Recognition of a Thermoprotei GINS protein by a three-helix minibinder

The binder covers a surface that is part helix and part strand, with hydrophobic side chains among charged ones. It belongs to a GINS family protein of the DNA replication complex from Thermoprotei. Structures and outcomes are computed, not measured: each verdict on binding is predicted from a modeled interface.

Target: MTGLAVNYSEITNVFIREVESNKLLNLDVDFYERARRYISRLERRKDKEFSEYEAKVLRLTLEKLFLIRIRKALDHIWRYGEKPNVQVPVEEAEVIDTIYKIVEHFRTIIPSGKETLFPTPEKGTHERAGVDLRSVLVFFIKPYAKISIGEGKILGPFVKGDLALVPYHIAKDLEGKGIVEILG

Starting binder: MSEEAEMILNVMIRYAREGNEKAFEGLIRALESIIRTGSLQEAMEGLRESLKEVAEEKLEERKKQ

Residues numbered up to 65 here are the binder's, and all higher numbers are the target's. The binder's second helix lies against the helical patch around I99, I102 and F106, its third reaches the strand patch around F139, L163 and L183, and its first spans both. Each step alters the parent sequence, the best design so far.

The first step is A55->V + E56->A. A55 rests on target F139, which E56 only grazes. The pair is predicted to be advantageous and enters the parent sequence. V55 touches both F139 and L183, A56 remains peripheral, and L59 gains F139 and E181. Valine plausibly fills the hydrophobic space better, though neither change is tested alone.

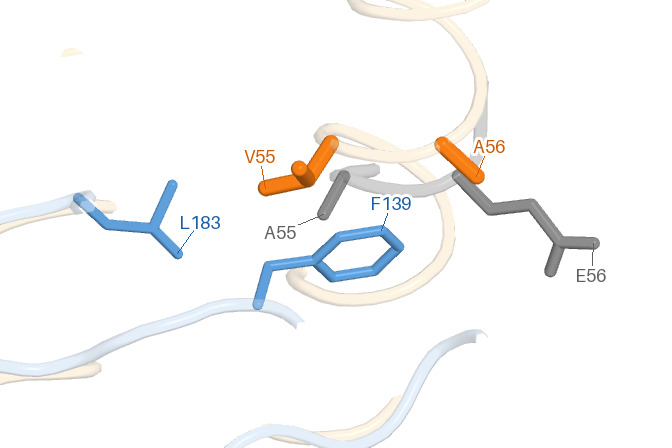
A55->V + E56->A beside F139 and L183, with old side chains gray, new ones orange and target residues blue. Each close-up shows one of several predicted models, with close polar atoms joined by dashes; the text follows the consensus of the predictions, so the two can differ.

In R17->H + I28->L, the arginine skims H105, T108 and I109, and the isoleucine meets F106. The prediction is about level, so the parent sequence stays. H17 hydrogen-bonds to H105 and L28 keeps F106, but lost packing at K101 and I102 may cancel any gain.

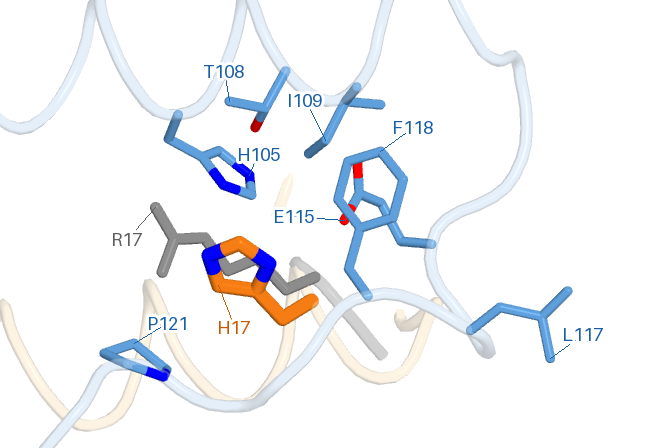
R17->H near target H105, T108 and I109.

M7->K + I35->L replaces a methionine lying on V136, L137 and L165 and an isoleucine against R71 and L74. It is predicted to be tolerated, and is not kept. These contacts all persist, presumably because lysine's hydrocarbon stem mimics methionine and leucine resembles isoleucine.

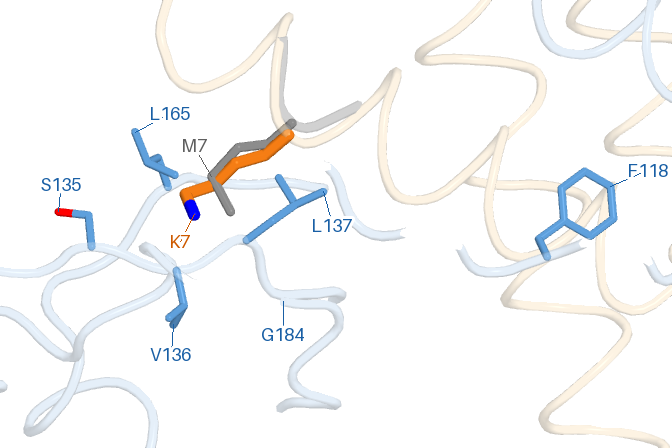
M7->K against target V136, L137 and L165.

E3->K + L9->K + F24->M + V55->I alters the contacts of E3 with L165, L9 with I102, F24 with F106 and I110, and V55 with F139 and L183. It is expected to hurt greatly. K3 and I55 keep their partners, but K9 and M24 disengage, the binder shifts, and E6 loses its salt bridge to K101. A charge facing nonpolar I102 is one possible cause.

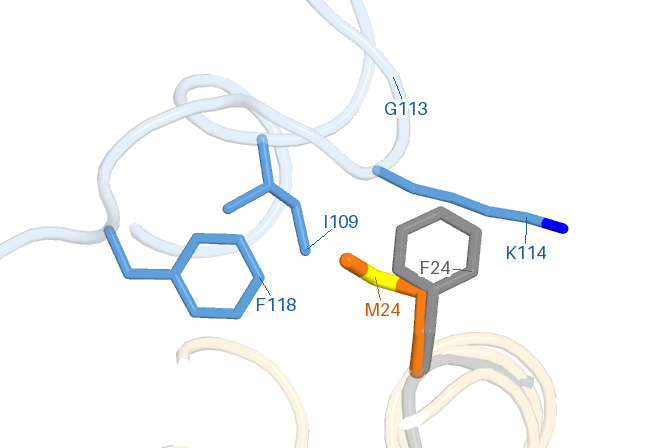
F24->M near target I109 and F118, with the old binder laid onto the new pose.

In F24->P + K64->R, the phenylalanine lies on F106 and I110, while the lysine has no lasting target partner. The variant comes out even in the prediction and is set aside. P24 still meets F106, R64 stays free, and L51 loses L183. The ring at position 24 appears dispensable.

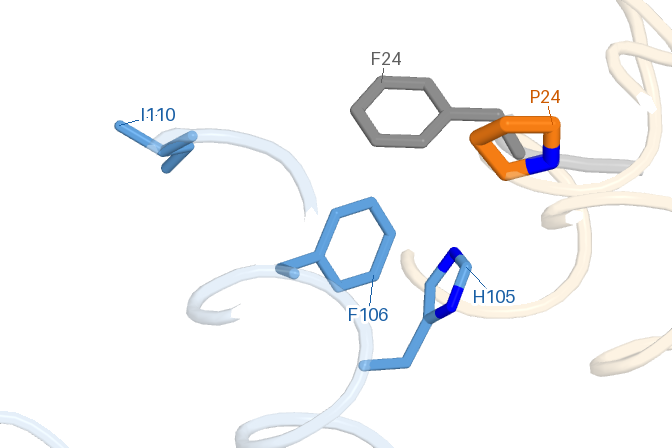
F24->P beside target H105, F106 and I110.

Next comes E3->Q + L27->I + L31->M + R48->M. E3 touches L165, both leucines cover I102 and F106, L31 also meets I99, and R48 hydrogen-bonds to the L163 backbone. The set is expected to reduce affinity. Q3 keeps L165, but in a shifted pose I27 detaches and M31 and M48 make only glancing contact. Leucine's shape may suit the helical patch better, and methionine's side chain cannot donate arginine's hydrogen bond.

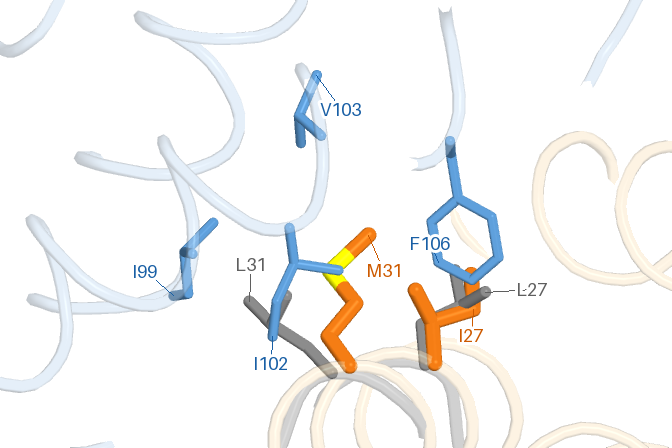
L27->I + L31->M near target I99, I102 and F106, with the old binder superposed on the new pose.

L40->F + K52->Y exchanges a leucine nestled against E94, V95 and T98 and a lysine on L163. It comes out far behind in the prediction. F40 finds no stable partner, Y52 moves to F139 and G161, and L27 loses F106. Either ring may be too bulky for the original site.

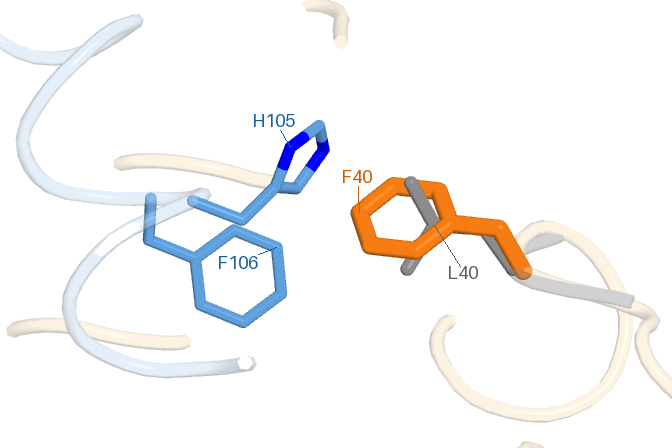
L40->F with target H105 and F106, the old binder overlaid on the new pose.

With I28->M + R48->K, the contacts at stake are I28 on F106 and R48 on L163, including its backbone hydrogen bond. The pair is predicted to be tolerated, leaving the parent sequence unchanged. Both new residues keep their packing, although the hydrogen bond and the contact of L27 with F106 disappear. That bond therefore seems inessential.

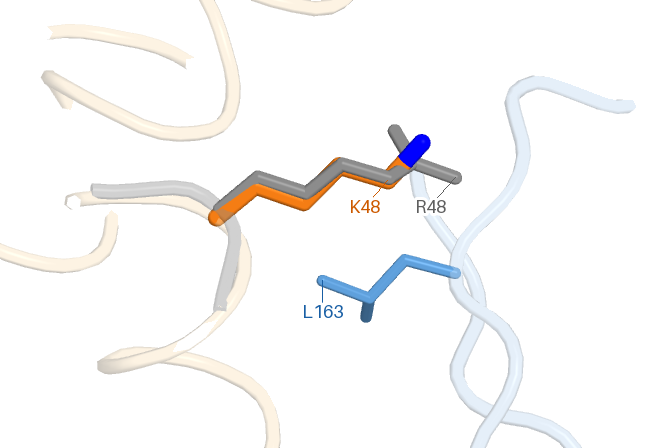
R48->K beside target L163.

M7->K + A30->L revisits the methionine on V136, L137 and L165, together with an alanine lacking steady target contact. This is expected to enhance affinity, and both changes are carried forward. K7 keeps the same partners, and L30 makes no consistent contact. The binder shifts, bringing F24 onto R71 while M1 releases E94 and E6 and I13 release K101. Since K7 earlier belonged to a neutral pair, L30 may act indirectly, but the contacts do not explain the gain.

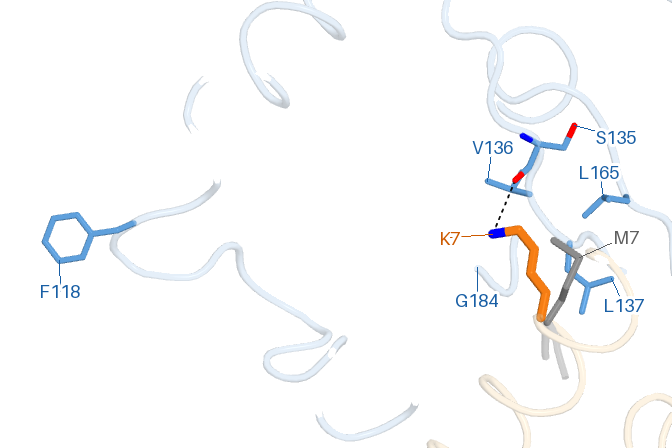
M7->K among target V136, L137 and L165.

E3->D + E4->D shortens two glutamates that lean on L165. The step is predicted to be damaging. D4 holds L165 but D3 hardly reaches it, and the pose moves, gaining helical contacts while R48 loses its packing on L163. Aspartate probably offers the target leucine less hydrocarbon.

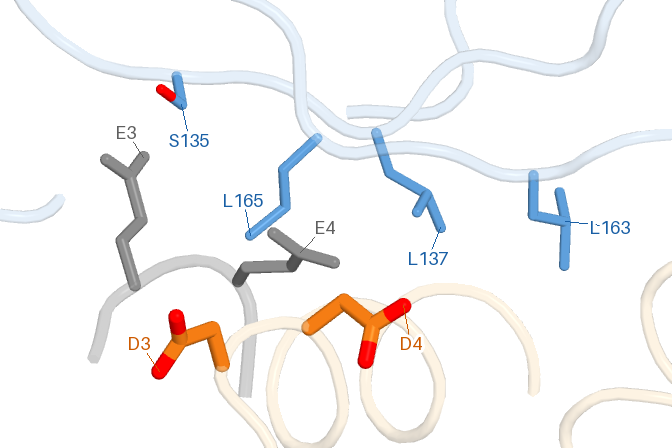
E3->D + E4->D near target L137, L163 and L165.

In E4->F + E6->A + L9->Y + V55->W, E4 touches L165 and V55 sits on F139 and L183, whereas E6 and L9 now lack steady partners. The combination is expected to hurt severely. No reliable pose emerges, so crowding by tryptophan or the other rings remains a conjecture.

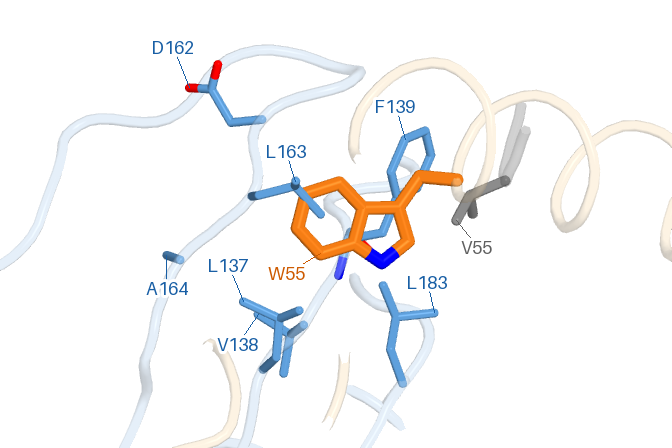
V55->W near target F139, L163 and L183, with the variant laid onto the earlier design's pose.

E6->F + I8->V + L9->M + R48->H changes the same two unengaged residues, plus I8 on L137 and R48 on L163. The prediction puts it behind. F6 reaches F106 and I109, M9 meets F106, and V8 and H48 retain their packing, without the bond to the L163 backbone. The binder shifts, so the added hydrophobic contacts may come at the expense of overall fit.

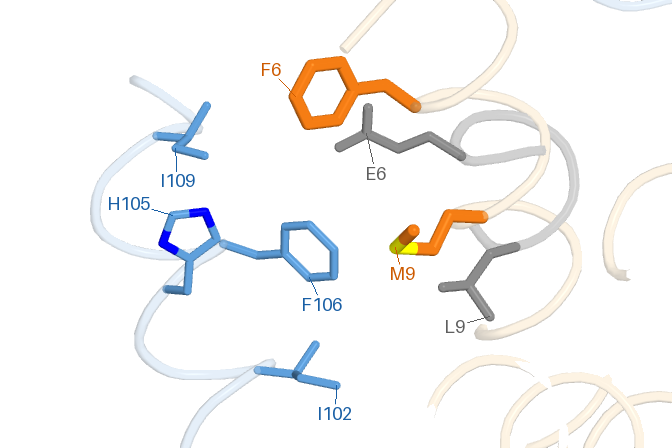
E6->F + L9->M near target I102, F106 and I109.

Before E6->L + I13->L + F24->H + R48->M, E6 and I13 are unengaged, F24 lies on R71 and L74, and R48 holds L163. These changes are expected to reduce affinity. In the altered pose, L6 brushes K101, L13 meets H105 and F118, and H24 meets H105 and I109. M48 again scarcely reaches L163, which may contribute.

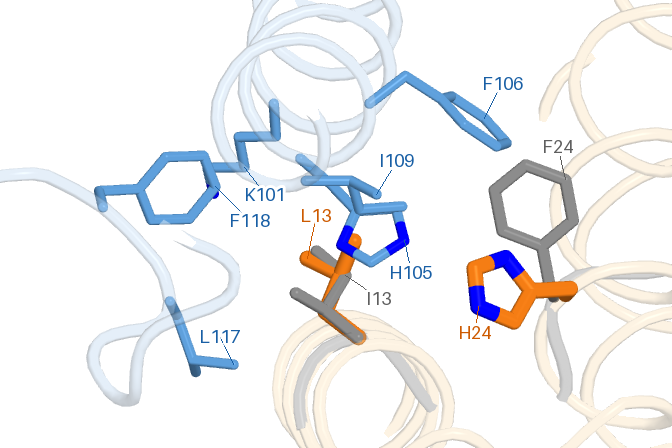
I13->L + F24->H near target H105, I109 and F118, with the old binder placed on the new pose.

In E32->K + K52->H + A56->V + R62->N, E32 grazes L67, K52 rests on L163, A56 skims F139, and R62 forms a salt bridge with E181. The set is predicted to be very damaging. The binder shifts, H52 and V56 settle on F139, H52 hydrogen-bonds to the G161 backbone, and K32 and N62 hold nothing steadily. The new contacts apparently cannot offset the losses, which include the salt bridge.

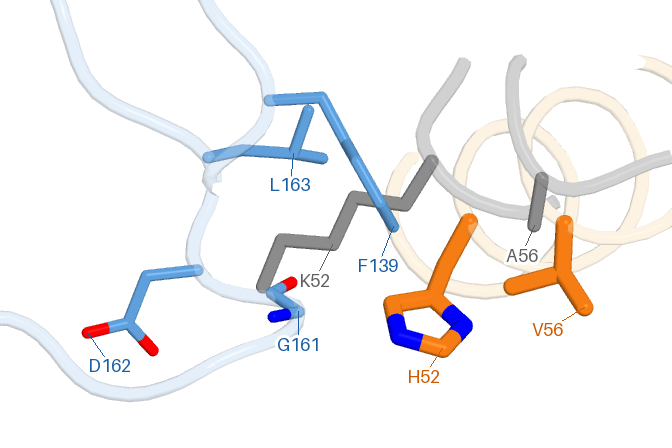
K52->H + A56->V beside target F139, G161 and L163.

E32->L + L59->Y replaces the glutamate near L67 and a leucine against F139 and E181. It is expected to hurt. The pose moves, leaving L32 unengaged and Y59 on I141. Tyrosine may fit poorly where leucine sat.

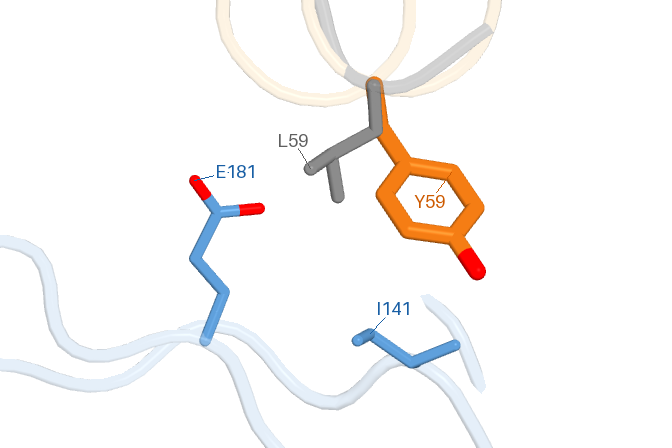
L59->Y near target I141 and E181, with the old binder laid over the new pose.

K7->M + A16->S + F24->P + I35->L starts from K7 on V136, L137 and L165, an unengaged A16, F24 on R71 and L74, and I35 grazing V95. It comes out ahead in the prediction and is kept. M7 covers V136 and L165, S16 hydrogen-bonds to H105, and P24 meets F106. L35 lies against R71 and L74, with a backbone hydrogen bond to R71. The repositioned binder also recovers M1 on E94 and I13 on K101. Better seating on the target helices is a likely reason, though no single change can take the credit.

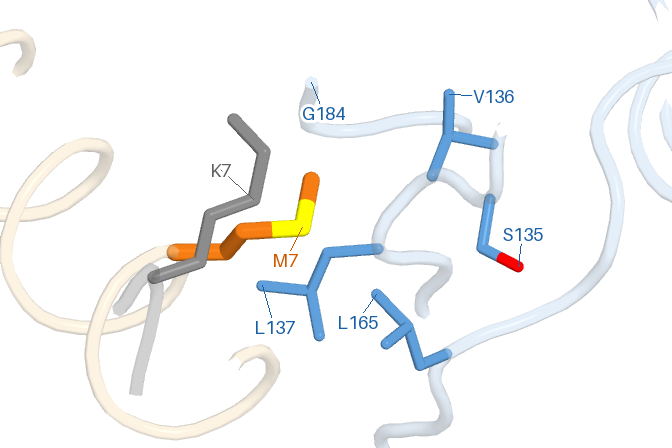
K7->M beside target V136, L137 and L165.

The best design is predicted to be far ahead of the start and carries A16->S + F24->P + A30->L + I35->L + A55->V + E56->A: MSEEAEMILNVMIRYSREGNEKAPEGLIRLLESILRTGSLQEAMEGLRESLKEVVAEKLEERKKQ

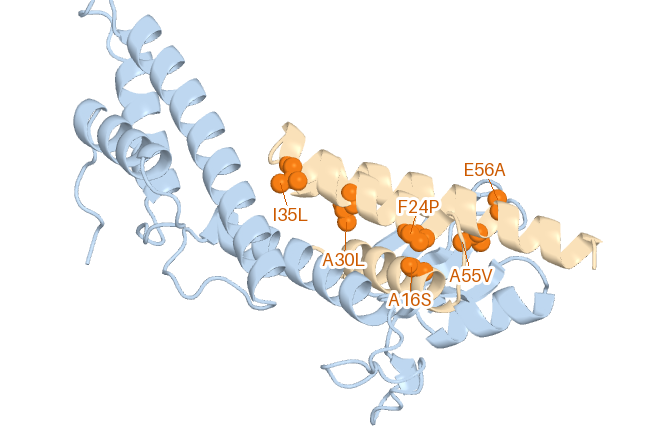
The final complex, with the target pale blue, the binder pale orange and side chains that differ from the start as orange spheres.

The predictions favor moderately sized aliphatic side chains on both patches. On the target helices, these are binder leucines 27, 30 and 31 over I99, I102 and F106, L35 by L74, and L40 by V95, accompanied by proline at 24 and a small hydrogen-bonding residue at 16 facing H105. On the strands, they are V55 and L59 against F139, supported by glutamates at 3 and 4, methionine or lysine at 7, long basic residues at 48 and 52 along L163, and R62 opposite E181. The predictions disfavor combinations that put aromatic rings at 40, 52, 55 or 59, place a charge at 9, shorten the two glutamates, reshape leucines 27 and 31, or remove R62, although the changes come in groups and their individual costs remain uncertain.